Interviewer: What are the two sequences?

Designer: The target is a DUF5710 domain-containing protein from Acetobacter pasteurianus: MCEKQNLIEQKIIANVLVDNKKILFYLDLFSERCFSTDLHNDIAEIIYKKILSKELADPINLIEDFKRLETLKNNGGTKYIAEILLSIKDDYMNKLDIKYPSIENLKRIYLSVPYNEKDIVKYLGAKWDGYAKIWYVPSNVDPNLFSRWFTITEDKTNKS

The starting binder is a 76-residue minibinder: DLLDRLLSKTDFSDFTEEERKELFMVYIIQLYLAAQGDEKKFKEYFKNVSKKYNPKVREELESAYEELLREIRENQ

Here is the predicted structure of the unmutated complex.
């Protein structure tokens, strides 16, 4: 997983843990397992279920659920929850304005796909954005499979 | 209030000493985030919380507080 993607996901999870109302900005991520890893999706599912039960979903209320989570045990347990919280140490926790790009925007890698290759990218798991009229790699698919179709225009990609 | 819930869970359950230590660290991090990363505010919040508790709890809080400050300063 890209280190930048992992950090963005950590920040989103941390923001919801410290202010449960922020889940409304990321509801699809939490409710439909749209994070990039099973670790983050398992953590998010615990958070989502607690909020659905109308209970406060913070690390203390969730600790027994986190303790039983095998993917978390295998990735540092409670130390990883601390790492998640520390990811926003330089940010203002209680603001509703989102400093981070939408996870959907970061998780979508847009592709330049010739029409005669559309069936290949579809088979590999790319999806069509009907609004933007462009193919993209969704968050649950390995973007390295699509490297020859990445958009490489200076206007769209990097300021290096 | 959050610390009272932590104490309730770890005093009467099968949490290990290491797990309890990690939960105190989670609490101290949340206190630091409430201070918005301002070390002066963080120190003030920590002092106000720690004086409410017995010496054993205060020692656990102090251990986590010093560890977090060390980690923050090493990564700056």

Interviewer: Where do they meet?

Designer: Mainly along target helices, where P59, I60, I63, A82, L85 and L86 offer a hydrophobic surface bordered by charged D58, E64, K67 and K89. The binder presents its first two helices and their connecting loop, plus a little of helix 4. The structures are computed, and so is every verdict on whether binding rises, falls or holds. Substitutions always refer to the binder, and each variant is compared with the parent sequence, the best so far.

Interviewer: What does E19W/L33R/Q36Y do?

Designer: It is predicted to bind far worse, with no reliable placement on the target. In the parent, E19 forms a salt bridge with target K67, and L33 lies against target L85 and I88. Removing that charge pair and putting arginine on a hydrophobic patch could both hurt.

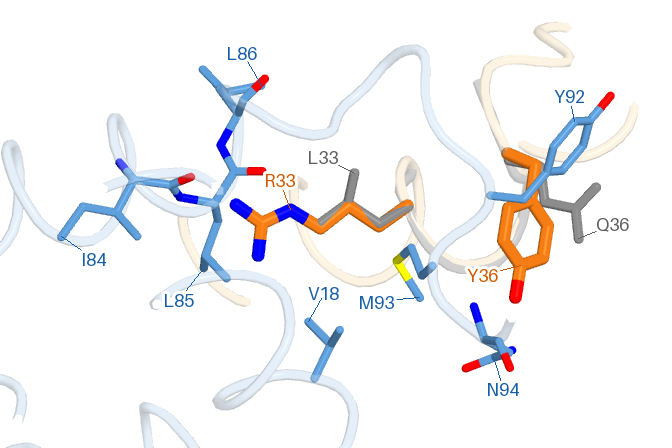
L33R and Q36Y overlaid on the parent pose near target L85 and Y92, with old side chains gray, new ones orange and target residues blue. Only one of the repeated predictions is pictured each time, with dashes for its possible hydrogen bonds; the description keeps to bonds found in a majority of the models.

Interviewer: And E22D/Y32F/L68K?

Designer: That scores far below the parent, and its pose is uncertain. The original side chains meet target T78 and K79, K89, and L86, respectively. A lysine beside hydrophobic L86 is a plausible problem, but the three effects cannot be separated.

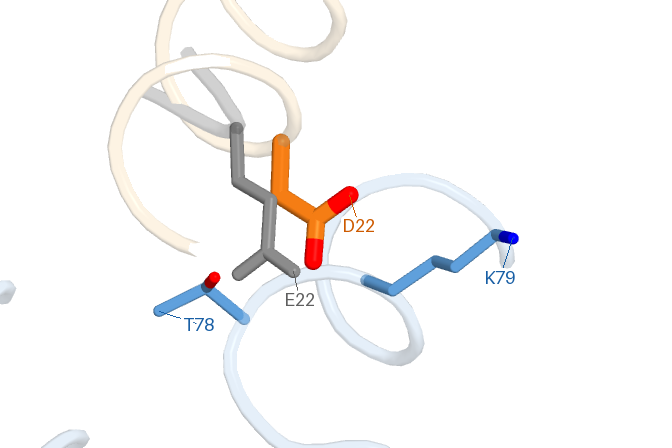
E22D beside target T78 and K79.

Interviewer: How about Y27F/L33Y?

Designer: The predicted effect is positive, and this becomes the parent sequence. On helix 2, Y33 keeps leucine's contacts with target L85, I88 and K89, trades M93 for V18 and Y92, and hydrogen-bonds to the backbone of L85 and K89. F27 also reaches target I60. Tyrosine's broad ring and polar tip seem well suited here, though either substitution may contribute.

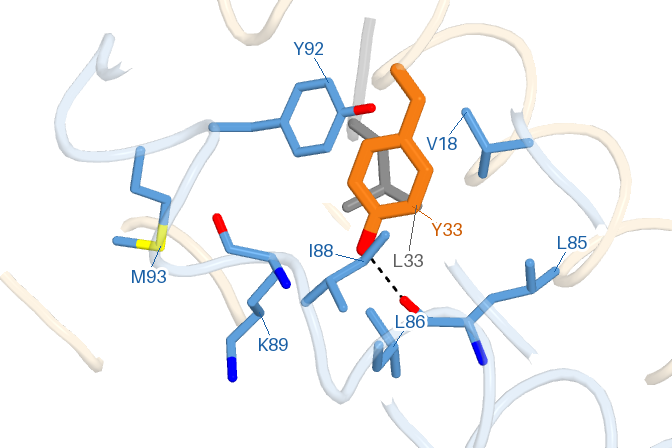
L33Y among target V18, L85, I88, K89 and Y92.

Interviewer: What comes of E22D/V26I?

Designer: It is predicted to bind far better, and both substitutions carry forward. The shorter D22 adds hydrogen bonds to target T78 and the K79 backbone. I26, one carbon larger than valine, keeps target P59, I81 and A82 and adds L85, probably filling the space more fully. Evidently E22D can be accommodated, despite appearing in an earlier losing variant.

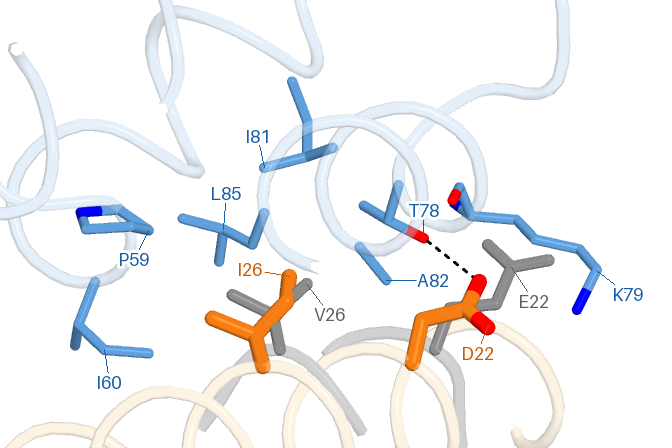
V26I and E22D near target P59, T78, K79, I81, A82 and L85.

Interviewer: What about L2V/K9M/E19R?

Designer: By the model, it is far less likely to bind, and no dependable pose emerges. Methionine cannot keep K9's salt bridge to target E64, arginine puts a positive charge where E19 faced target K67, and valine shortens a side chain touching target I60. Lost charge pairing is a likely cause.

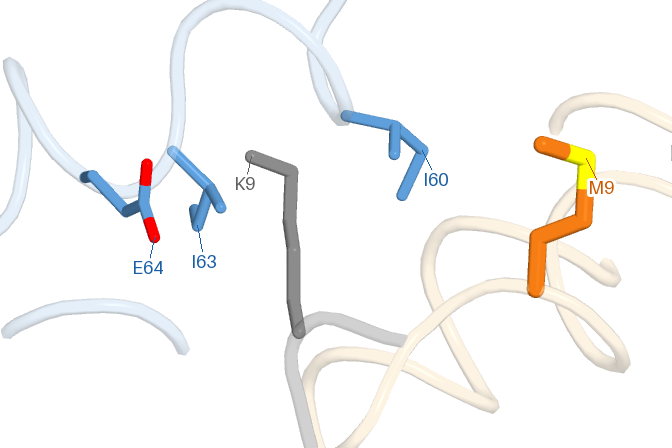
K9M overlaid on the parent pose near target I60, I63 and E64.

Interviewer: And I26V/Y33F?

Designer: The predicted effect is strongly negative. V26 loses target I81 and L85. F33 keeps most of the ring contacts but loses target Y92 and, lacking a hydroxyl, both backbone hydrogen bonds. The extra carbon, the hydroxyl or both appear to matter.

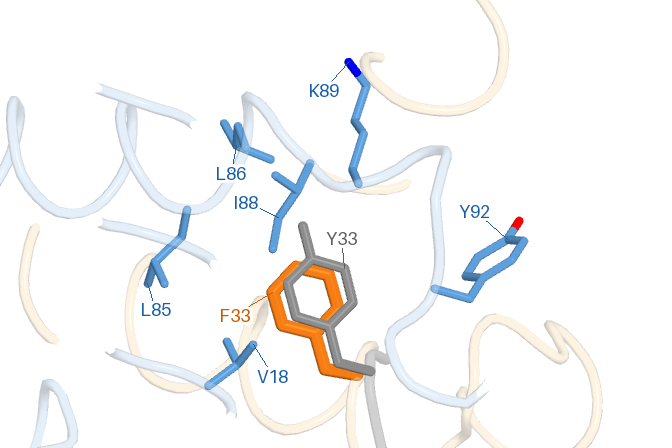
Y33F beside target V18, L85, I88, K89 and Y92.

Interviewer: How does Q30R/Q36N/E71Y fare?

Designer: It scores far below the parent. Q30 rests against target P59, whereas arginine only grazes that area. N36 stays marginal, and Y71 on helix 4 gains target L86 and K89. Poor fit at position 30 may outweigh that gain.

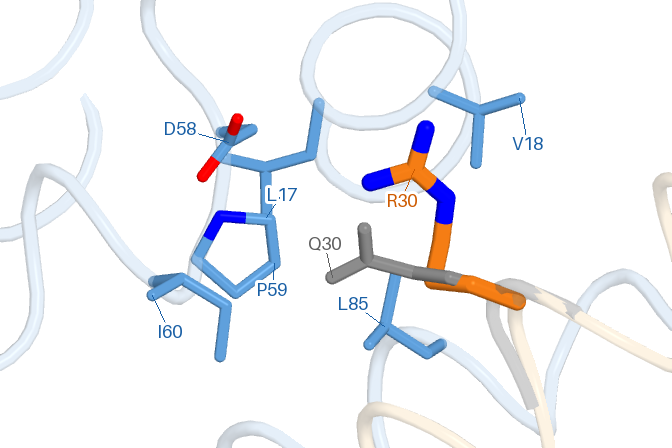
Q30R near target L17, V18, D58 and P59.

Interviewer: What happens with R5S/Q36W?

Designer: It is predicted to bind far worse, and the model cannot place it with confidence. Serine is too short and uncharged to reproduce R5's salt bridge with target D58, and may lose the hydrogen bond to N61. Bulky tryptophan, replacing a glutamine that only brushes target Y92, could also interfere.

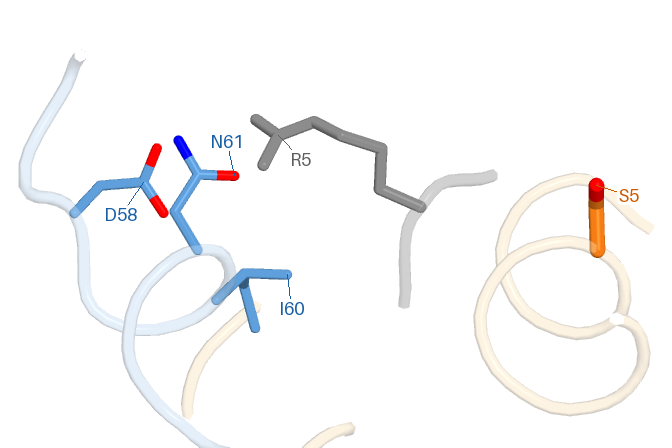
R5S overlaid on the parent pose near target D58, I60 and N61.

Interviewer: And D14E/Y53L/E71Y?

Designer: This scores above the parent and replaces it. Y71 lies against target L86 and K89, where glutamate hardly reached K89, plausibly extending the hydrophobic interface. The loop residue E14 keeps its backbone hydrogen bond to target K67, although it approaches the like-charged E64. L53 makes no lasting target contact. Elsewhere, Q30 regains a hydrogen bond to target D58. No single substitution can claim the improvement.

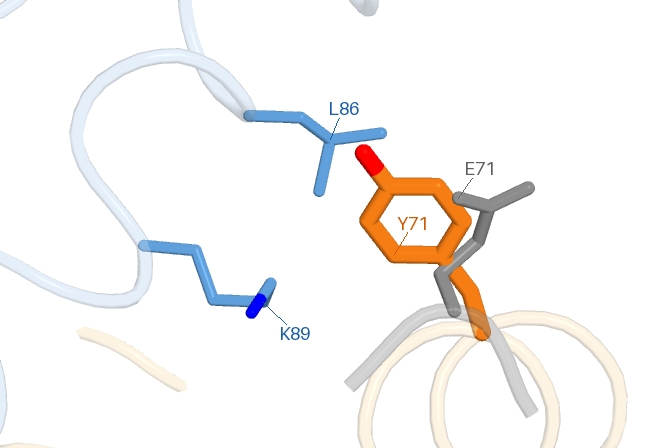
E71Y beside target L86 and K89.

Interviewer: What does L6M/Q30R/F46Y give?

Designer: A negative predicted effect. R30 forms a salt bridge with target D58, but gives up glutamine's hydrogen bond to the target I60 backbone, perhaps a poor exchange. M6 scarcely reaches I60, like leucine before it, and position 46 stays off the interface.

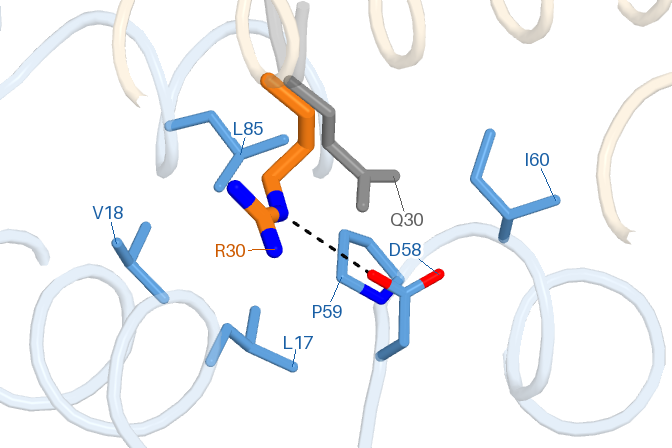
Q30R near target D58, P59 and I60.

Interviewer: And L6M/T10V/Q30R?

Designer: It is less likely to bind, by the model. M6 settles against target I60 and V10 skims it, but R30 turns to target V18, abandoning D58, P59 and I60. The binder's L2 and R5 also lose contacts, so helix 1 may be less well seated.

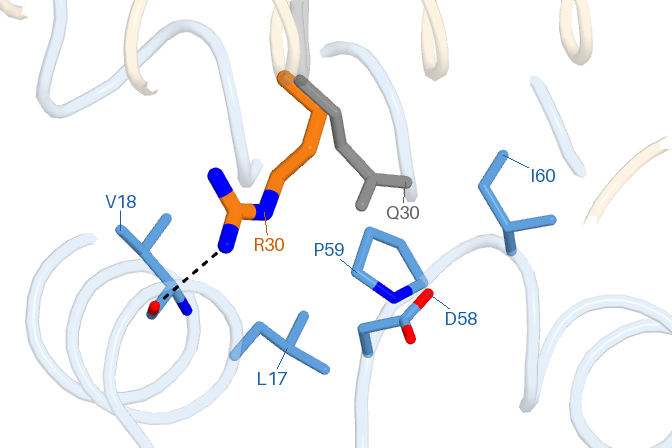
Q30R among target V18, D58, P59 and I60.

Interviewer: What about E14N/L23I/Q30M?

Designer: It is predicted to bind far worse. The binder adopts a different pose, with none of these positions steadily touching the target. Methionine cannot supply Q30's hydrogen bonds, and isoleucine may fit target I60 and I63 less well than L23, but the rearrangement obscures the cause.

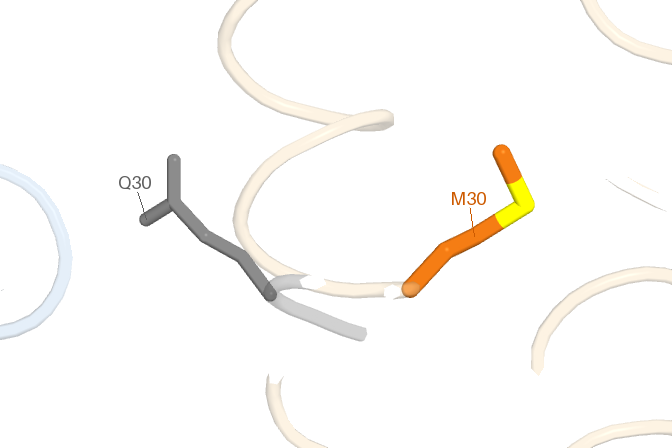
Q30M with the old binder overlaid on the new pose, and no target residue near enough to draw.

Interviewer: How does D22Q/Y32M/N75Y compare?

Designer: It scores far below the parent. Q22 still hydrogen-bonds to target T78 but loses the K79 backbone, and Y75 has less contact with target K89 than asparagine did. The pose shifts, bringing M32 to target Y100 and helix 3 to target P101. These new contacts apparently do not compensate.

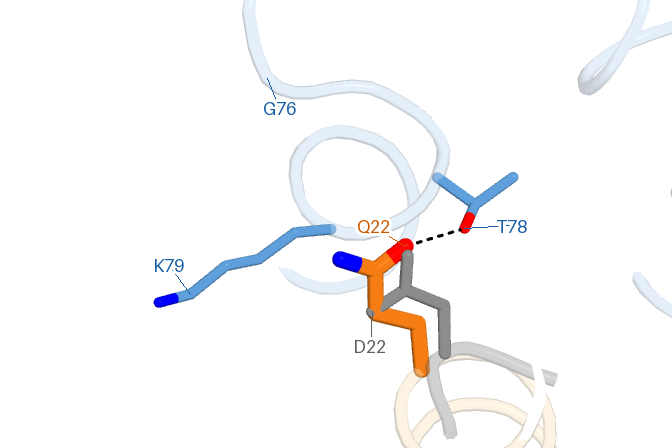
D22Q near target T78 and K79, with the old binder overlaid on the new pose.

Interviewer: And L6M/Q30R as a pair?

Designer: The predicted effect is negative. R30 pairs with target D58 but misses the I60 backbone, while M6 adds little. The binder's L2 loses target I60, and R5 loses target N61. Arginine may disturb its neighbors, though M6 is not ruled out.

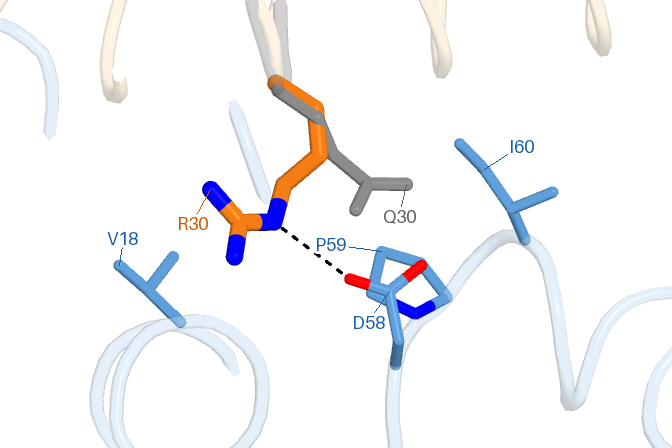
Q30R beside target V18, D58, P59 and I60.

Interviewer: What follows from R5E/L68A/Y71I?

Designer: By the model, it is far less likely to bind. E5 loses target D58 and N61, as one might expect of an acid facing an acid. On helix 4, A68 no longer reaches the target, and I71 keeps target L86 but loses K89. K9's salt bridge to target E64 also disappears.

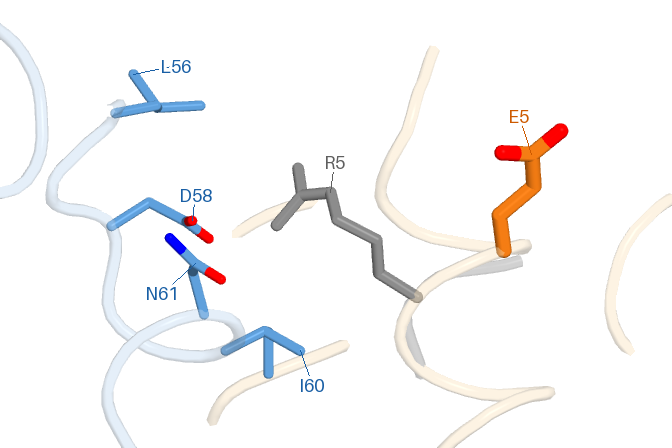
R5E near target D58, I60 and N61.

Interviewer: And L23F/Q30R?

Designer: It is predicted to bind worse. F23 meets target I60 and I63 just as leucine does. R30 gains a salt bridge to target D58 while the binder's R5 loses its own, suggesting that the two arginines compete in this variant.

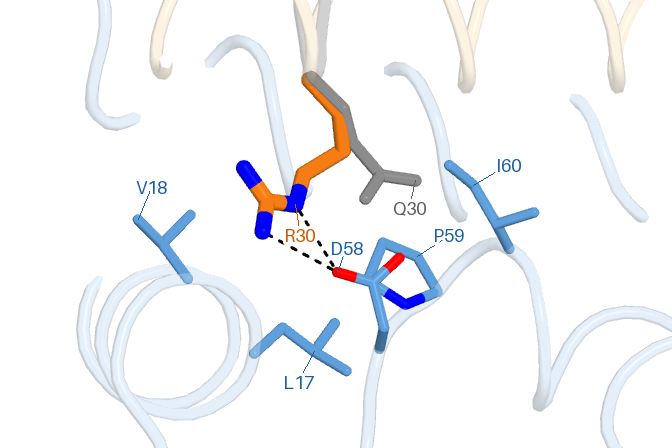
Q30R near target D58, P59 and I60.

Interviewer: What about E14K/Q30R?

Designer: It scores below the parent, even though K14 turns a like-charge approach to target E64 into a salt bridge and R30 pairs with target D58. The hydrogen bond to the target I60 backbone goes, and L2, R5 and K9 each lose a contact. Q30R never appears alone, but every variant containing it falls behind.

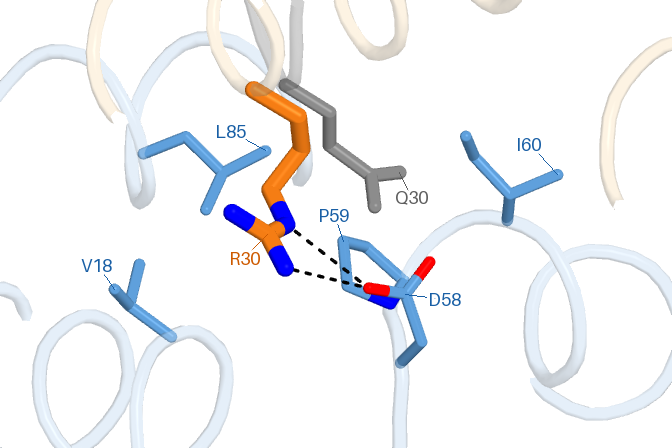
Q30R among target V18, D58, P59 and I60.

Interviewer: What does D22E/Q36N do?

Designer: The predicted effect is strongly negative. E22 still touches target K79 but loses both of aspartate's hydrogen bonds, and N36 remains peripheral. The pose shifts, and the binder's loop loses contacts with target I63, E64 and K67. With the charge unchanged, side-chain length at position 22 may be the issue.

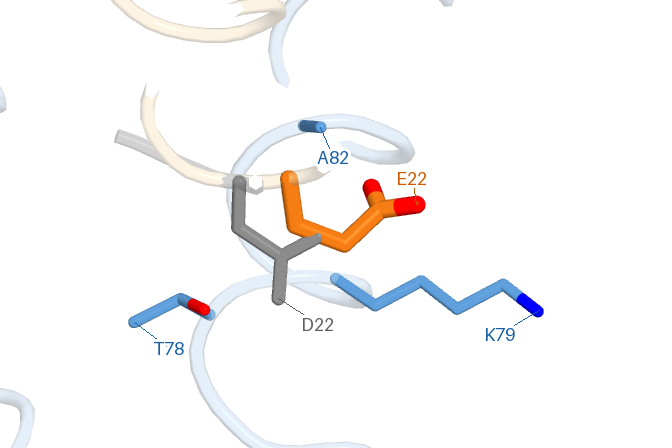
D22E near target T78, K79 and A82.

Interviewer: And K9A/E19Q?

Designer: It is predicted to bind far worse, with no trustworthy pose. Both substitutions remove charges that paired with the target, at E64 and K67, and alanine also lacks the long chain that K9 lays against target I60 and I63. These pairings probably help position the binder.

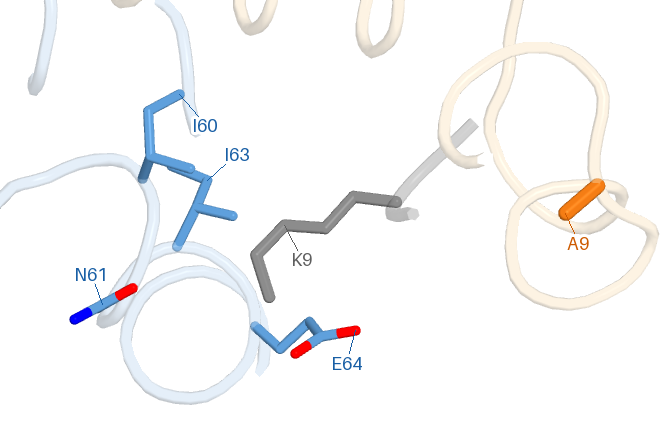
K9A overlaid on the parent pose near target I60, I63 and E64.

Interviewer: Which design comes out best overall?

Designer: The one carrying D14E/E22D/V26I/Y27F/L33Y/Y53L/E71Y. It is predicted to bind far better than the start, with a confidently modelled interface: DLLDRLLSKTDFSEFTEEERKDLFMIFIIQLYYAAQGDEKKFKEYFKNVSKKLNPKVREELESAYEELLRYIRENQ

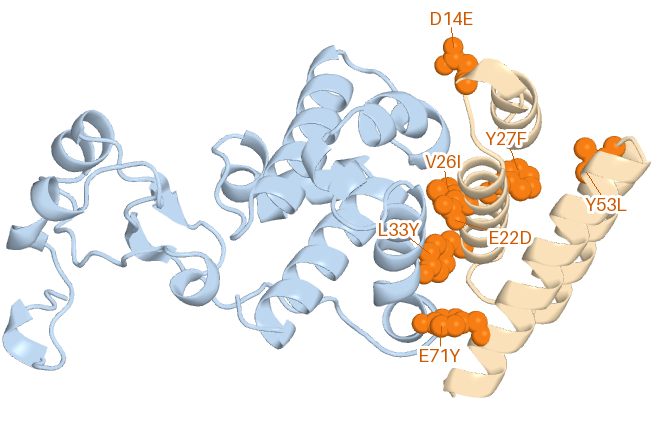
The final complex, with the target pale blue, the binder pale orange and side chains that differ from the start as orange spheres.

Interviewer: So what does this target want from a binder?

Designer: The predictions favor a hydrophobic helix 2, with L23, I26 and I29 covering the target surface from P59 to L86, and tyrosines at 33 and 71 near target K89. They also favor precise hydrogen bonding to the target backbone, from a short aspartate at 22, glutamine at 30 and the hydroxyl at 33. Around the edge, they favor R5, K9 and E19 opposite target D58, E64 and K67.

Because substitutions come in groups, these preferences are inferences. The predictions argue against removing or reversing those edge charges, lengthening position 22, shrinking 26, dropping the hydroxyl at 33, or trading glutamine at 30 for arginine, even when that offers a new salt bridge.